The target is a bacterial DUF4375 domain-containing protein.

Target sequence: MGFMRDIEILWDDLLEAFENPETALAYFLDRETGDIFAVPSDFDDDDFWREMEESEDRFLRIPGFDYDQERLLLHEFIRGLDNASLKGMLLRSFEGKKPYGRLDEILSFYPEEFDRYMAMKEELISDRARRWLEENDLFGAEEEDF

Starting minibinder sequence: QITIDEFREAFQEIAPKGDPETAEELWEVFREIAAKAKALEDADEEGKLELKIEILKIFKKARRKFRRKNGGLPSPEFDELWFEFLIALLQ

Predicted starting complex, target first:
């Protein structure tokens, strides 16, 4: 006998988790309820973390938008730039370095390019969240065949 | 480790100006979290995990509600105080 699992995941909560820069919090989905929660990454409770690892089929770790993800987005953004001076500046500024802070300062003088960067980031985060749901069989209910 | 009274004093000194309704809702959330944290003393191992996760869910919802009502993030000092308080309660 098959049945359908109805798990409602709030889209805004999921996007928050995928936007997480991974500097302070680790986000999880409770697969049984659809609830999302965050844990301080420096939470000093070895038993808690051990139990979370033992329950990985229930508490799914949500990948955030960490340094590696922002670096990939930045490289794609730079490839699409028409402004050669800005392109050169960004390439030199971010050779193997973290772009945080300095990127915002630079792009504050180029509001149209800043808007494009933010739009690219939003689209990437949304796409990653949808793909993650599909990869973990969370997008749509699945009825088992009889 | 920070107590709920120490948190209240620090909160009053550094919290951003908010409306009184939001401040009252926030204190009610803190009391709920503190009550569940006290229940950890009597829980078995499985119950402790569920209580900690429930506290984390309440904390996330409260932080998000506070952002929405105030049109943005509180100060960095406020966020740091929130996280220190949460960590203290869960340990």
């Amino acid at each position: 006998m098959g049945f359908m699992r109805d798990i409602e995941i709030l889209w805004d909560d999921l996007l928050e988790a995928f936007e997480n820069p991974e500097t302070a919090l680790a986000y999880f989905l409770d697969r049984e309820t659809g609830d999302i929660f965050a844990v301080p990454s420096d939470f000093d409770d070895d038993d808690f973390w051990r139990e979370m690892e033992e329950s990985e089929d229930r508490f799914l770790r949500i990948p955030g938008f960490d340094y590696d993800q922002e670096r990939l987005l930045l490289h794609e953004f730079i490839r699409g730039l028409d402004n050669a001076s800005l392109k050169g500046m960004l390439l030199r500024s971010f050779e193997g370095k973290k772009p945080y802070g300095r990127l915002d300062e630079i792009l504050s003088f180029y509001p149209e390019e800043f808007d494009r960067y933010m739009a690219m980031k939003e689209e990437l985060i949304s796409d990653r969240a949808r793909r993650w749901l599909e990869e973990n069989d969370l997008f749509g209910a699945e009825e088992e065949d009889f | 480790q920070i107590t709920i009274d120490e948190f209240r004093e620090a909160f009053q000194e550094i919290a951003p100006k908010g409306d009184p309704e939001t401040a009252e809702e926030l204190w009610e959330v803190f009391r709920e979290i503190a009550a569940k944290a006290k229940a950890l003393e009597d829980a078995d191992e499985e119950g402790k995990l569920e209580l900690k996760i429930e506290i984390l869910k309440i904390f996330k919802k409260a932080r998000r509600k506070f952002r929405r009502k105030n049109g943005g993030l509180p100060s960095p000092e406020f966020d740091e105080l929130w996280f220190e308080f949460l960590i203290a309660l869960l340990q």

All structures and effects described here are predictions from a model, and none has been checked by experiment.

## Variant 1: D79Q and I87L

With D79Q and I87L, both in the binder's fourth helix, predicted binding is stronger. Position 79 makes no lasting contact as either residue. Ile87 rests on the target's Pro40, and leucine, branching farther from the backbone, also reaches Phe43. Elsewhere, the binder's Arg63 gains a hydrogen bond to Tyr27, while its Arg64 leaves Asp12 for Leu10. The added nonpolar contact may explain the gain, but neither mutation is tested alone. Both enter the running best.

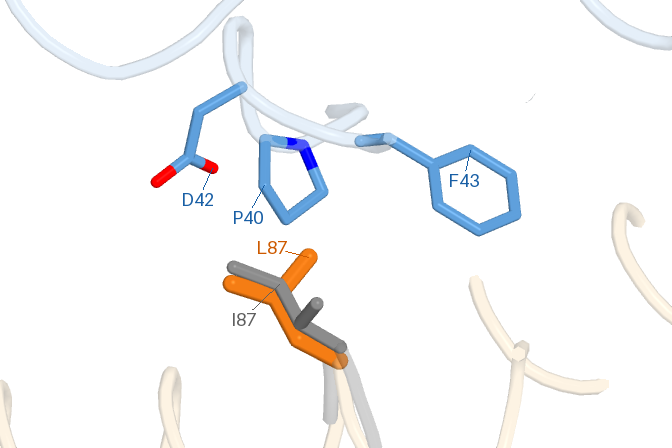
I87L beside the target's Pro40, Asp42 and Phe43, with the old side chain in gray, the new one in orange and target residues in blue. Each close-up shows one of several predicted models, with close polar atoms joined by dashes; the text counts only contacts that most of the models share.

## Variant 2: L56M

L56M, in the binder's third helix, is predicted to impair binding. Leu56 lies against the target's Phe37, Val39 and Phe48. Methionine keeps the first two and reaches Pro40 and Phe43, but loses Phe48. In this setting, the longer, more flexible chain may be a poorer fit than compact leucine, which is retained.

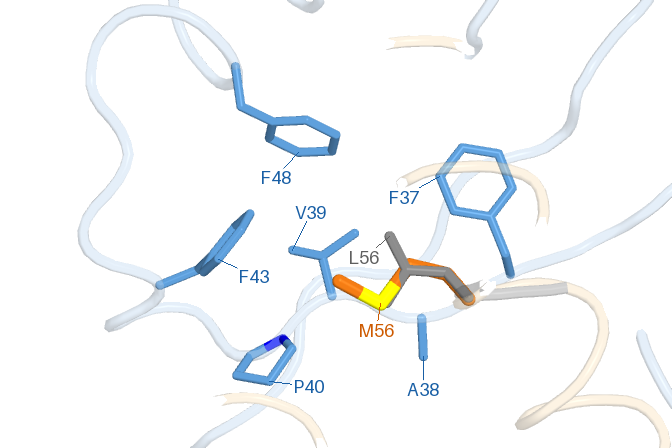
L56M among the target's Phe37, Val39, Pro40, Phe43 and Phe48.

## Variant 3: L49F

The third-helix mutation L49F is predicted to improve binding. Leucine touches Phe48 and Glu51 on a target helix, and phenylalanine extends this to Met52 and to Phe59 on a strand. The binder's Ile53 also gains contact with Phe48. The larger ring probably fills this mostly hydrophobic site more completely. This variant becomes the running best.

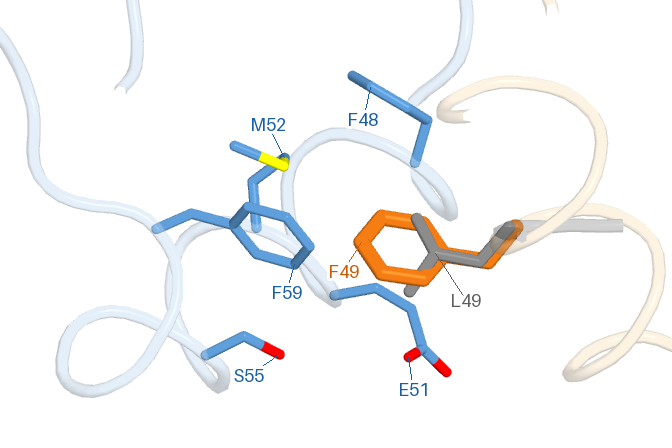
L49F with the target's Phe48, Glu51, Met52 and Phe59.

## Variant 4: E45Q

E45Q, early in the third helix, is predicted to be neutral. Glu45 sits near the target's like-charged Asp47, whereas glutamine touches that residue and forms a hydrogen bond with it. The exchange looks favorable, but water may already screen the repulsion. The mutation is not kept.

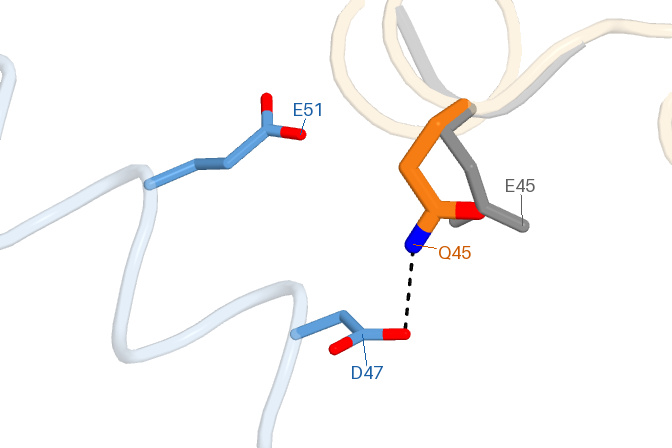
E45Q near the target's Asp47 and Glu51.

## Variant 5: L86M

Predicted binding is weaker with L86M in the fourth helix. Leu86 has no persistent target contact in the running best, while methionine reaches Pro40. Elsewhere, the salt bridge from the binder's Arg68 to Asp12 disappears. That loss may contribute, though the local contacts do not explain the decline. Leucine stays.

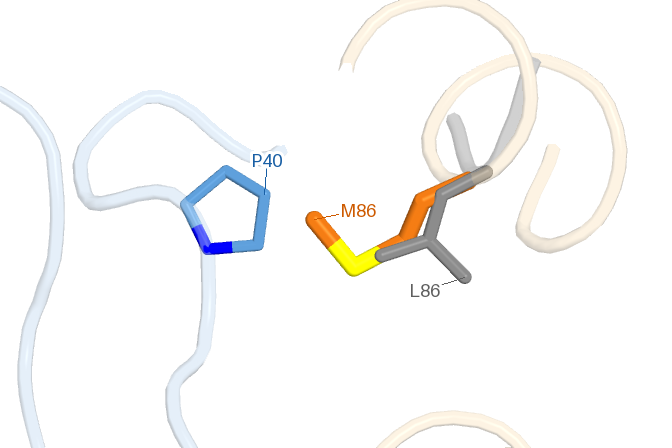
L86M beside the target's Pro40.

## Variant 6: E50R

Reversing a third-helix charge with E50R is predicted to be harmless. Glu50 forms a salt bridge with the target's Arg58, and arginine finds no stable partner. The binder's Lys52 meanwhile gains contact with Phe43. Either the bridge is worth little or its loss is offset. The running best is unchanged.

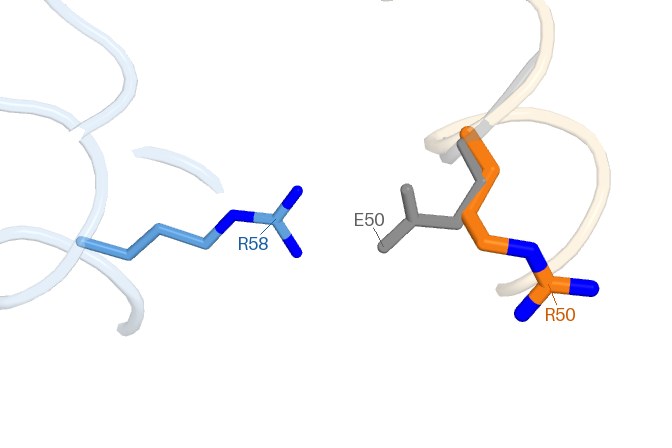
E50R near the target's Arg58.

## Variant 7: F49H

With F49H in the third helix, the design is less likely to bind, by the model. Histidine preserves the contacts with the target's Phe48, Glu51 and Met52 but no longer reaches Phe59. Its smaller, more polar ring is presumably a poorer match for these largely nonpolar surroundings, and Phe49 is retained.

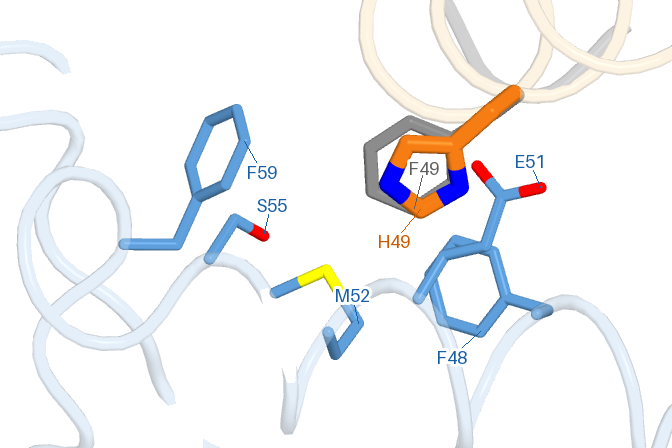
F49H with the target's Phe48, Glu51, Met52 and Phe59.

## Variant 8: R64L and R68S

Together, R64L and R68S, late in the third helix, are predicted to be deleterious. Arg64 lies against the target's Leu10 and pairs with Asp13, while Arg68 pairs with Asp12. Leucine only grazes Asp13 and Glu16, and serine makes no regular contact. Removing two positive charges opposite an acidic helix is the likely cause, although their shares cannot be separated. Both arginines stay.

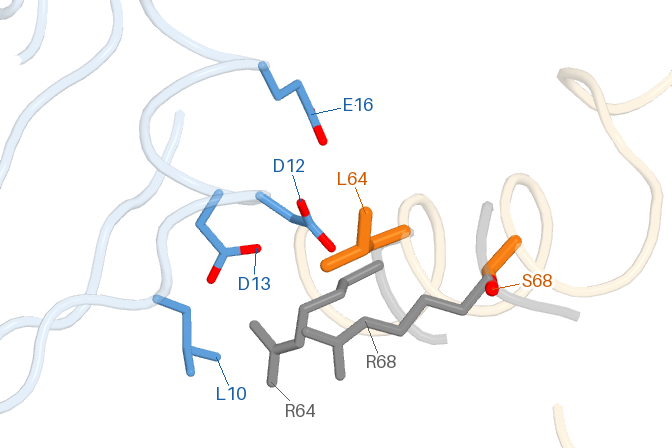
R64L and R68S opposite the target's Leu10, Asp12, Asp13 and Glu16.

## Variant 9: R67K

R67K, in the same stretch of helix, leaves predicted binding about the same. Arg67 forms a salt bridge with the target's Glu16, which the shorter lysine does not maintain. Retaining a positive charge near the acidic surface may be enough here. The mutation is not carried forward.

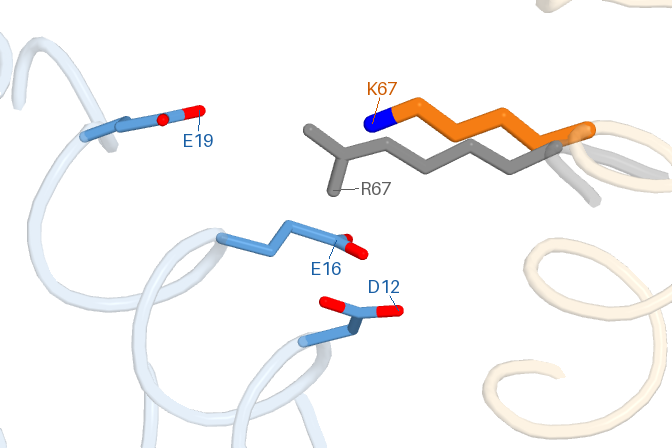
R67K near the target's Asp12, Glu16 and Glu19.

## Variant 10: K60A and R64K

The third-helix pair K60A and R64K is predicted to be neutral. Lys60 touches the target's Ile36 and Phe37 and forms salt bridges with Asp13 and Glu16, whereas alanine keeps only Phe37. Lys64 preserves the arginine's bridge to Asp13 but loses Leu10. So much lost contact at no net cost suggests that these interactions are dispensable or that the mutations offset each other. The pair is set aside.

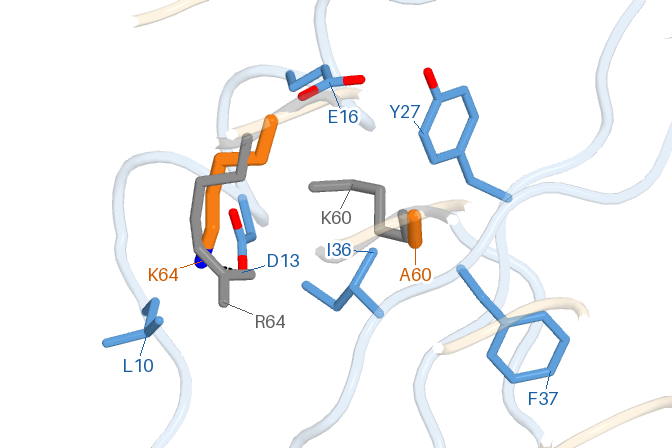
K60A and R64K with the target's Leu10, Asp13, Glu16, Ile36 and Phe37.

## Variant 11: W82M

The model predicts W82M, in the fourth helix, to be harmless. Neither tryptophan nor the smaller methionine has a sustained contact with the target, consistent with a position outside the interface. Trp82 remains.

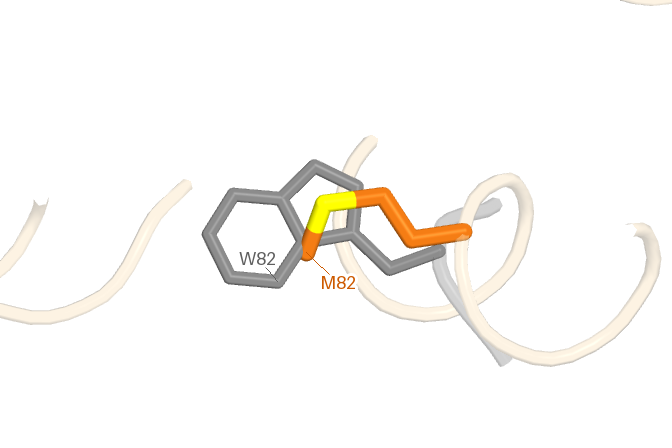
W82M, with no target residue close enough to be drawn.

## Variant 12: E45R

Predicted binding is essentially unchanged by E45R in the third helix. Arginine removes the like-charge pairing with the target's Asp47 and forms a salt bridge with Glu51. As with glutamine, better local chemistry brings no evident benefit, perhaps because solvent weakens these interactions. It is not adopted.

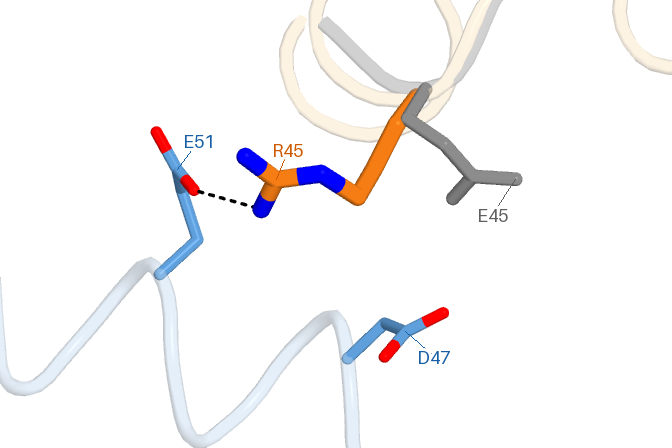
E45R near the target's Asp47 and Glu51.

## Variant 13: E50K

E50K, another third-helix charge reversal, is predicted to be neutral. Lysine gives up the bridge to the target's Arg58 without finding a replacement. Elsewhere, the binder's Lys52 picks up Phe43 and its Arg67 pairs with Asp13. The result echoes E50R, and Glu50 stays.

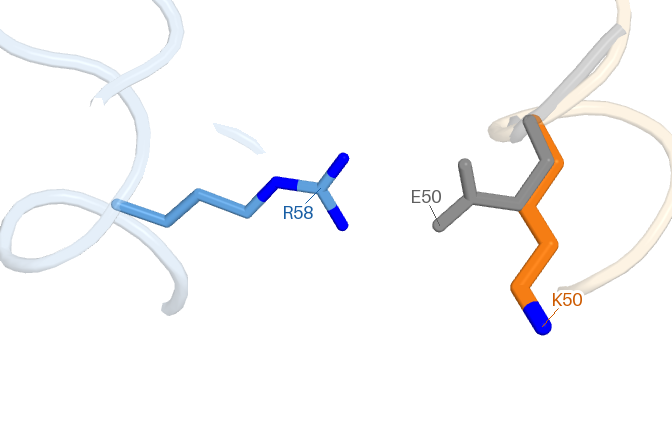
E50K near the target's Arg58.

## Variant 14: E50D

Shortening the same side chain with E50D has no clear effect on predicted binding. Aspartate keeps the negative charge but does not hold the bridge to the target's Arg58, while the binder's Arg67 gains contacts with Asp12 and Asp13. Every replacement tried here loses that bridge without penalty, suggesting it contributes little. The running best stands.

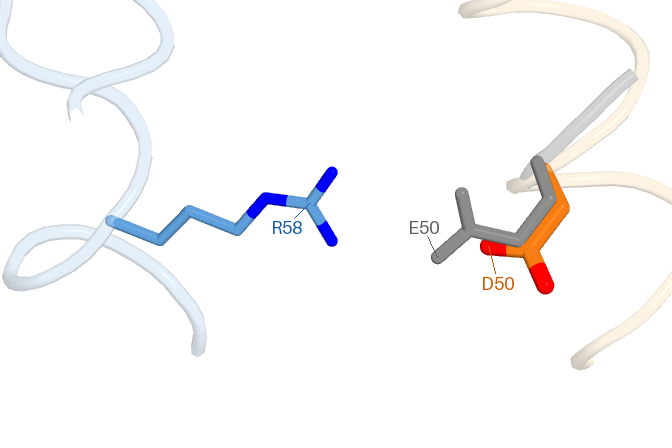
E50D near the target's Arg58.

## Variant 15: E45D

E45D in the third helix is predicted to be harmless. The shorter acid no longer sits close to the target's Asp47 and makes no other lasting contact. With acidic, neutral and basic residues faring alike, position 45 appears permissive. Glutamate is retained.

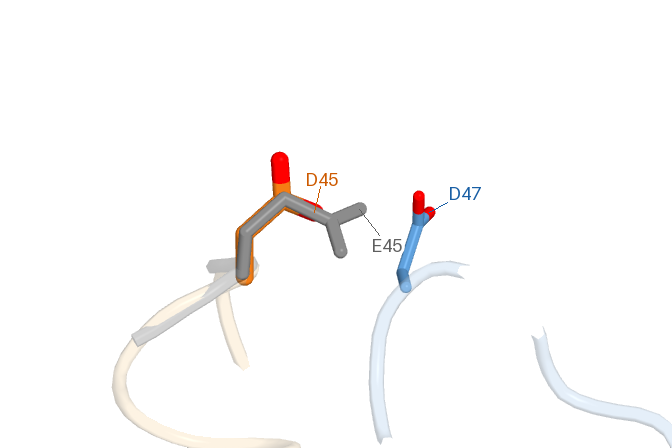
E45D near the target's Asp47.

## Variant 16: F49Y

With F49Y in the third helix, predicted binding is far weaker. Phe49 nestles among the target's Phe48, Glu51, Met52 and Phe59, but the tyrosine variant cannot be placed reliably on the target, so its contacts are unknown. The added hydroxyl may crowd the site or be buried without a hydrogen-bond partner. Together with the histidine result, this suggests that aromaticity is insufficient and the ring should be nonpolar. Phe49 stays.

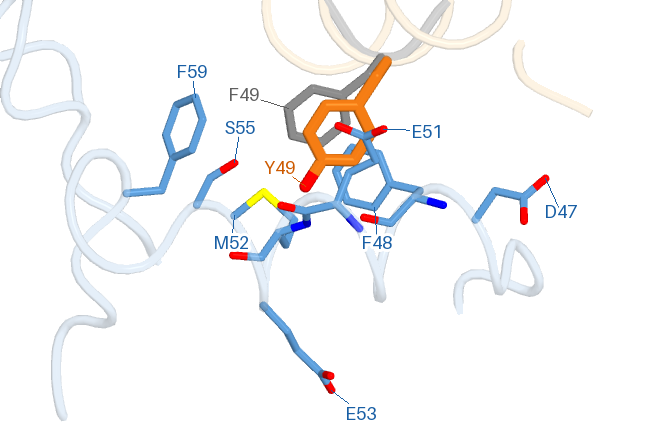
F49Y, laid onto the earlier design's pose, with the target's Phe48, Glu51, Met52, Ser55 and Phe59.

## Variant 17: K60A

On its own, the third-helix mutation K60A is predicted to be beneficial. Alanine again keeps only the target's Phe37, giving up Ile36 and the bridges to Asp13 and Glu16. The binder adjusts around it: Arg67 gains Asp12 and a bridge to Asp13, and the loop residue Leu73 settles against Glu16. Its Leu56 loses Val39, and its Arg64 no longer lies against Asp13, though their salt bridge persists.

Removing a long side chain may let the neighbors seat better while the arginines satisfy the acidic patch. Comparison with variant 10 suggests that R64K cancels this benefit. K60A joins the running best.

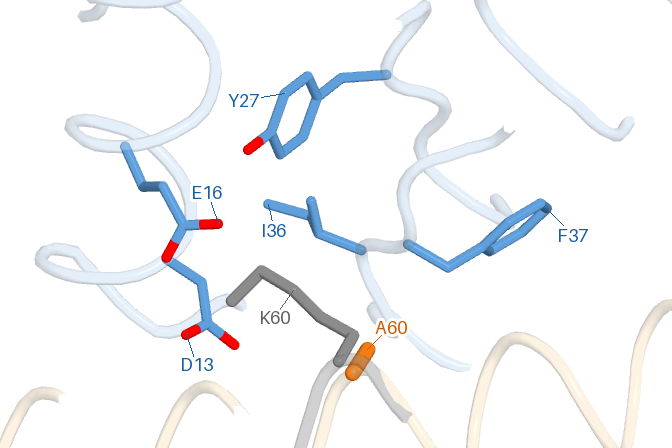
K60A with the target's Asp13, Glu16, Tyr27, Ile36 and Phe37.

## Variant 18: L56M

In the Ala60 background, L56M is predicted to be neutral. Leu56, in the third helix, now touches the target's Phe37 and Phe48, and methionine trades Phe48 for Val39 and Phe43. Unlike in variant 2, Val39 is a gain, which may balance the loss. The effect of this mutation thus seems to depend on its surroundings. Leucine is kept.

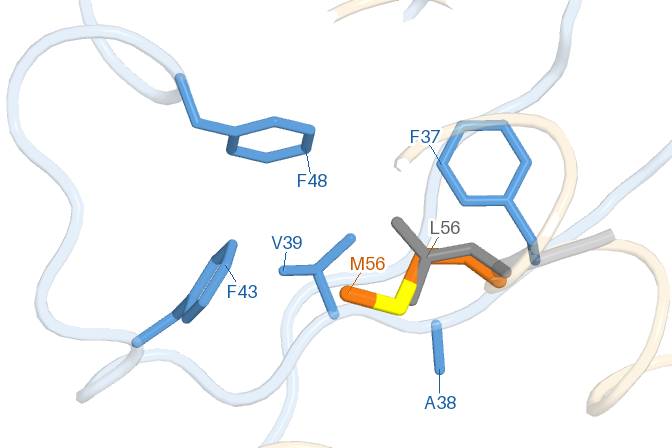
L56M among the target's Phe37, Val39, Phe43 and Phe48.

## Variant 19: F83N

F83N, in the fourth helix, is predicted to be harmful. Phe83 covers the target's Leu25 and Pro40, whereas the small, polar asparagine only brushes Leu25. The binder's Leu56 gains Val39 and its Leu86 gains Pro40, but these apparently cannot replace the ring's hydrophobic contact. Phe83 is retained.

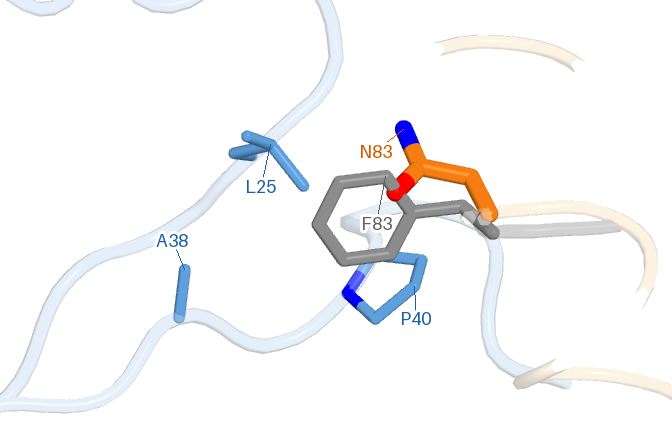
F83N beside the target's Leu25, Ala38 and Pro40.

## The resulting design

The best design overall is variant 17, carrying L49F, K60A, D79Q and I87L. Its interface is modelled with confidence, and its predicted binding is much stronger than that of the starting design.

Final sequence: QITIDEFREAFQEIAPKGDPETAEELWEVFREIAAKAKALEDADEEGKFELKIEILKIFAKARRKFRRKNGGLPSPEFQELWFEFLLALLQ

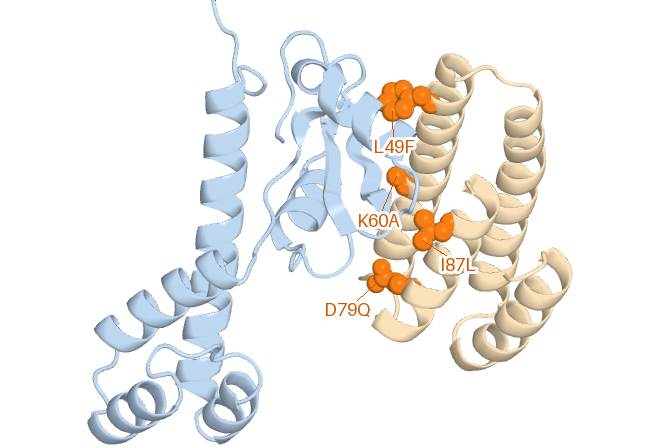
The whole final complex, with the target in pale blue, the binder in pale orange and side chains that differ from the start as orange spheres.

## What the predictions favor

The predictions favor a hydrophobic center built from the binder's third and fourth helices. Position 49 is the most selective of those tested and prefers phenylalanine against the target's Phe48, Met52 and Phe59. Ile53 and Leu56 cover Phe37 and Phe48, with alanine preferred to lysine at neighboring position 60. Position 83 favors a large nonpolar side chain over Leu25 and Pro40. Leu87 and Leu90 extend the surface to Phe43, although Leu87 is tested only alongside Gln79.

Around this center, the model favors positive charge facing the target's Asp12, Asp13 and Glu16, particularly arginine at binder positions 64 and 68, taken together. The binder's Lys52 pairs with Asp45 and its Lys57 with Asp30 and Asp35, but neither is varied. Positions 45, 50 and 82 tolerate every substitution tried, and position 67 accepts lysine.

The changes to avoid are polar rings at position 49, especially tyrosine, a small polar residue at 83, and joint removal of the charges at 64 and 68. Methionine is predicted to be harmful at 86 and at best neutral at 56.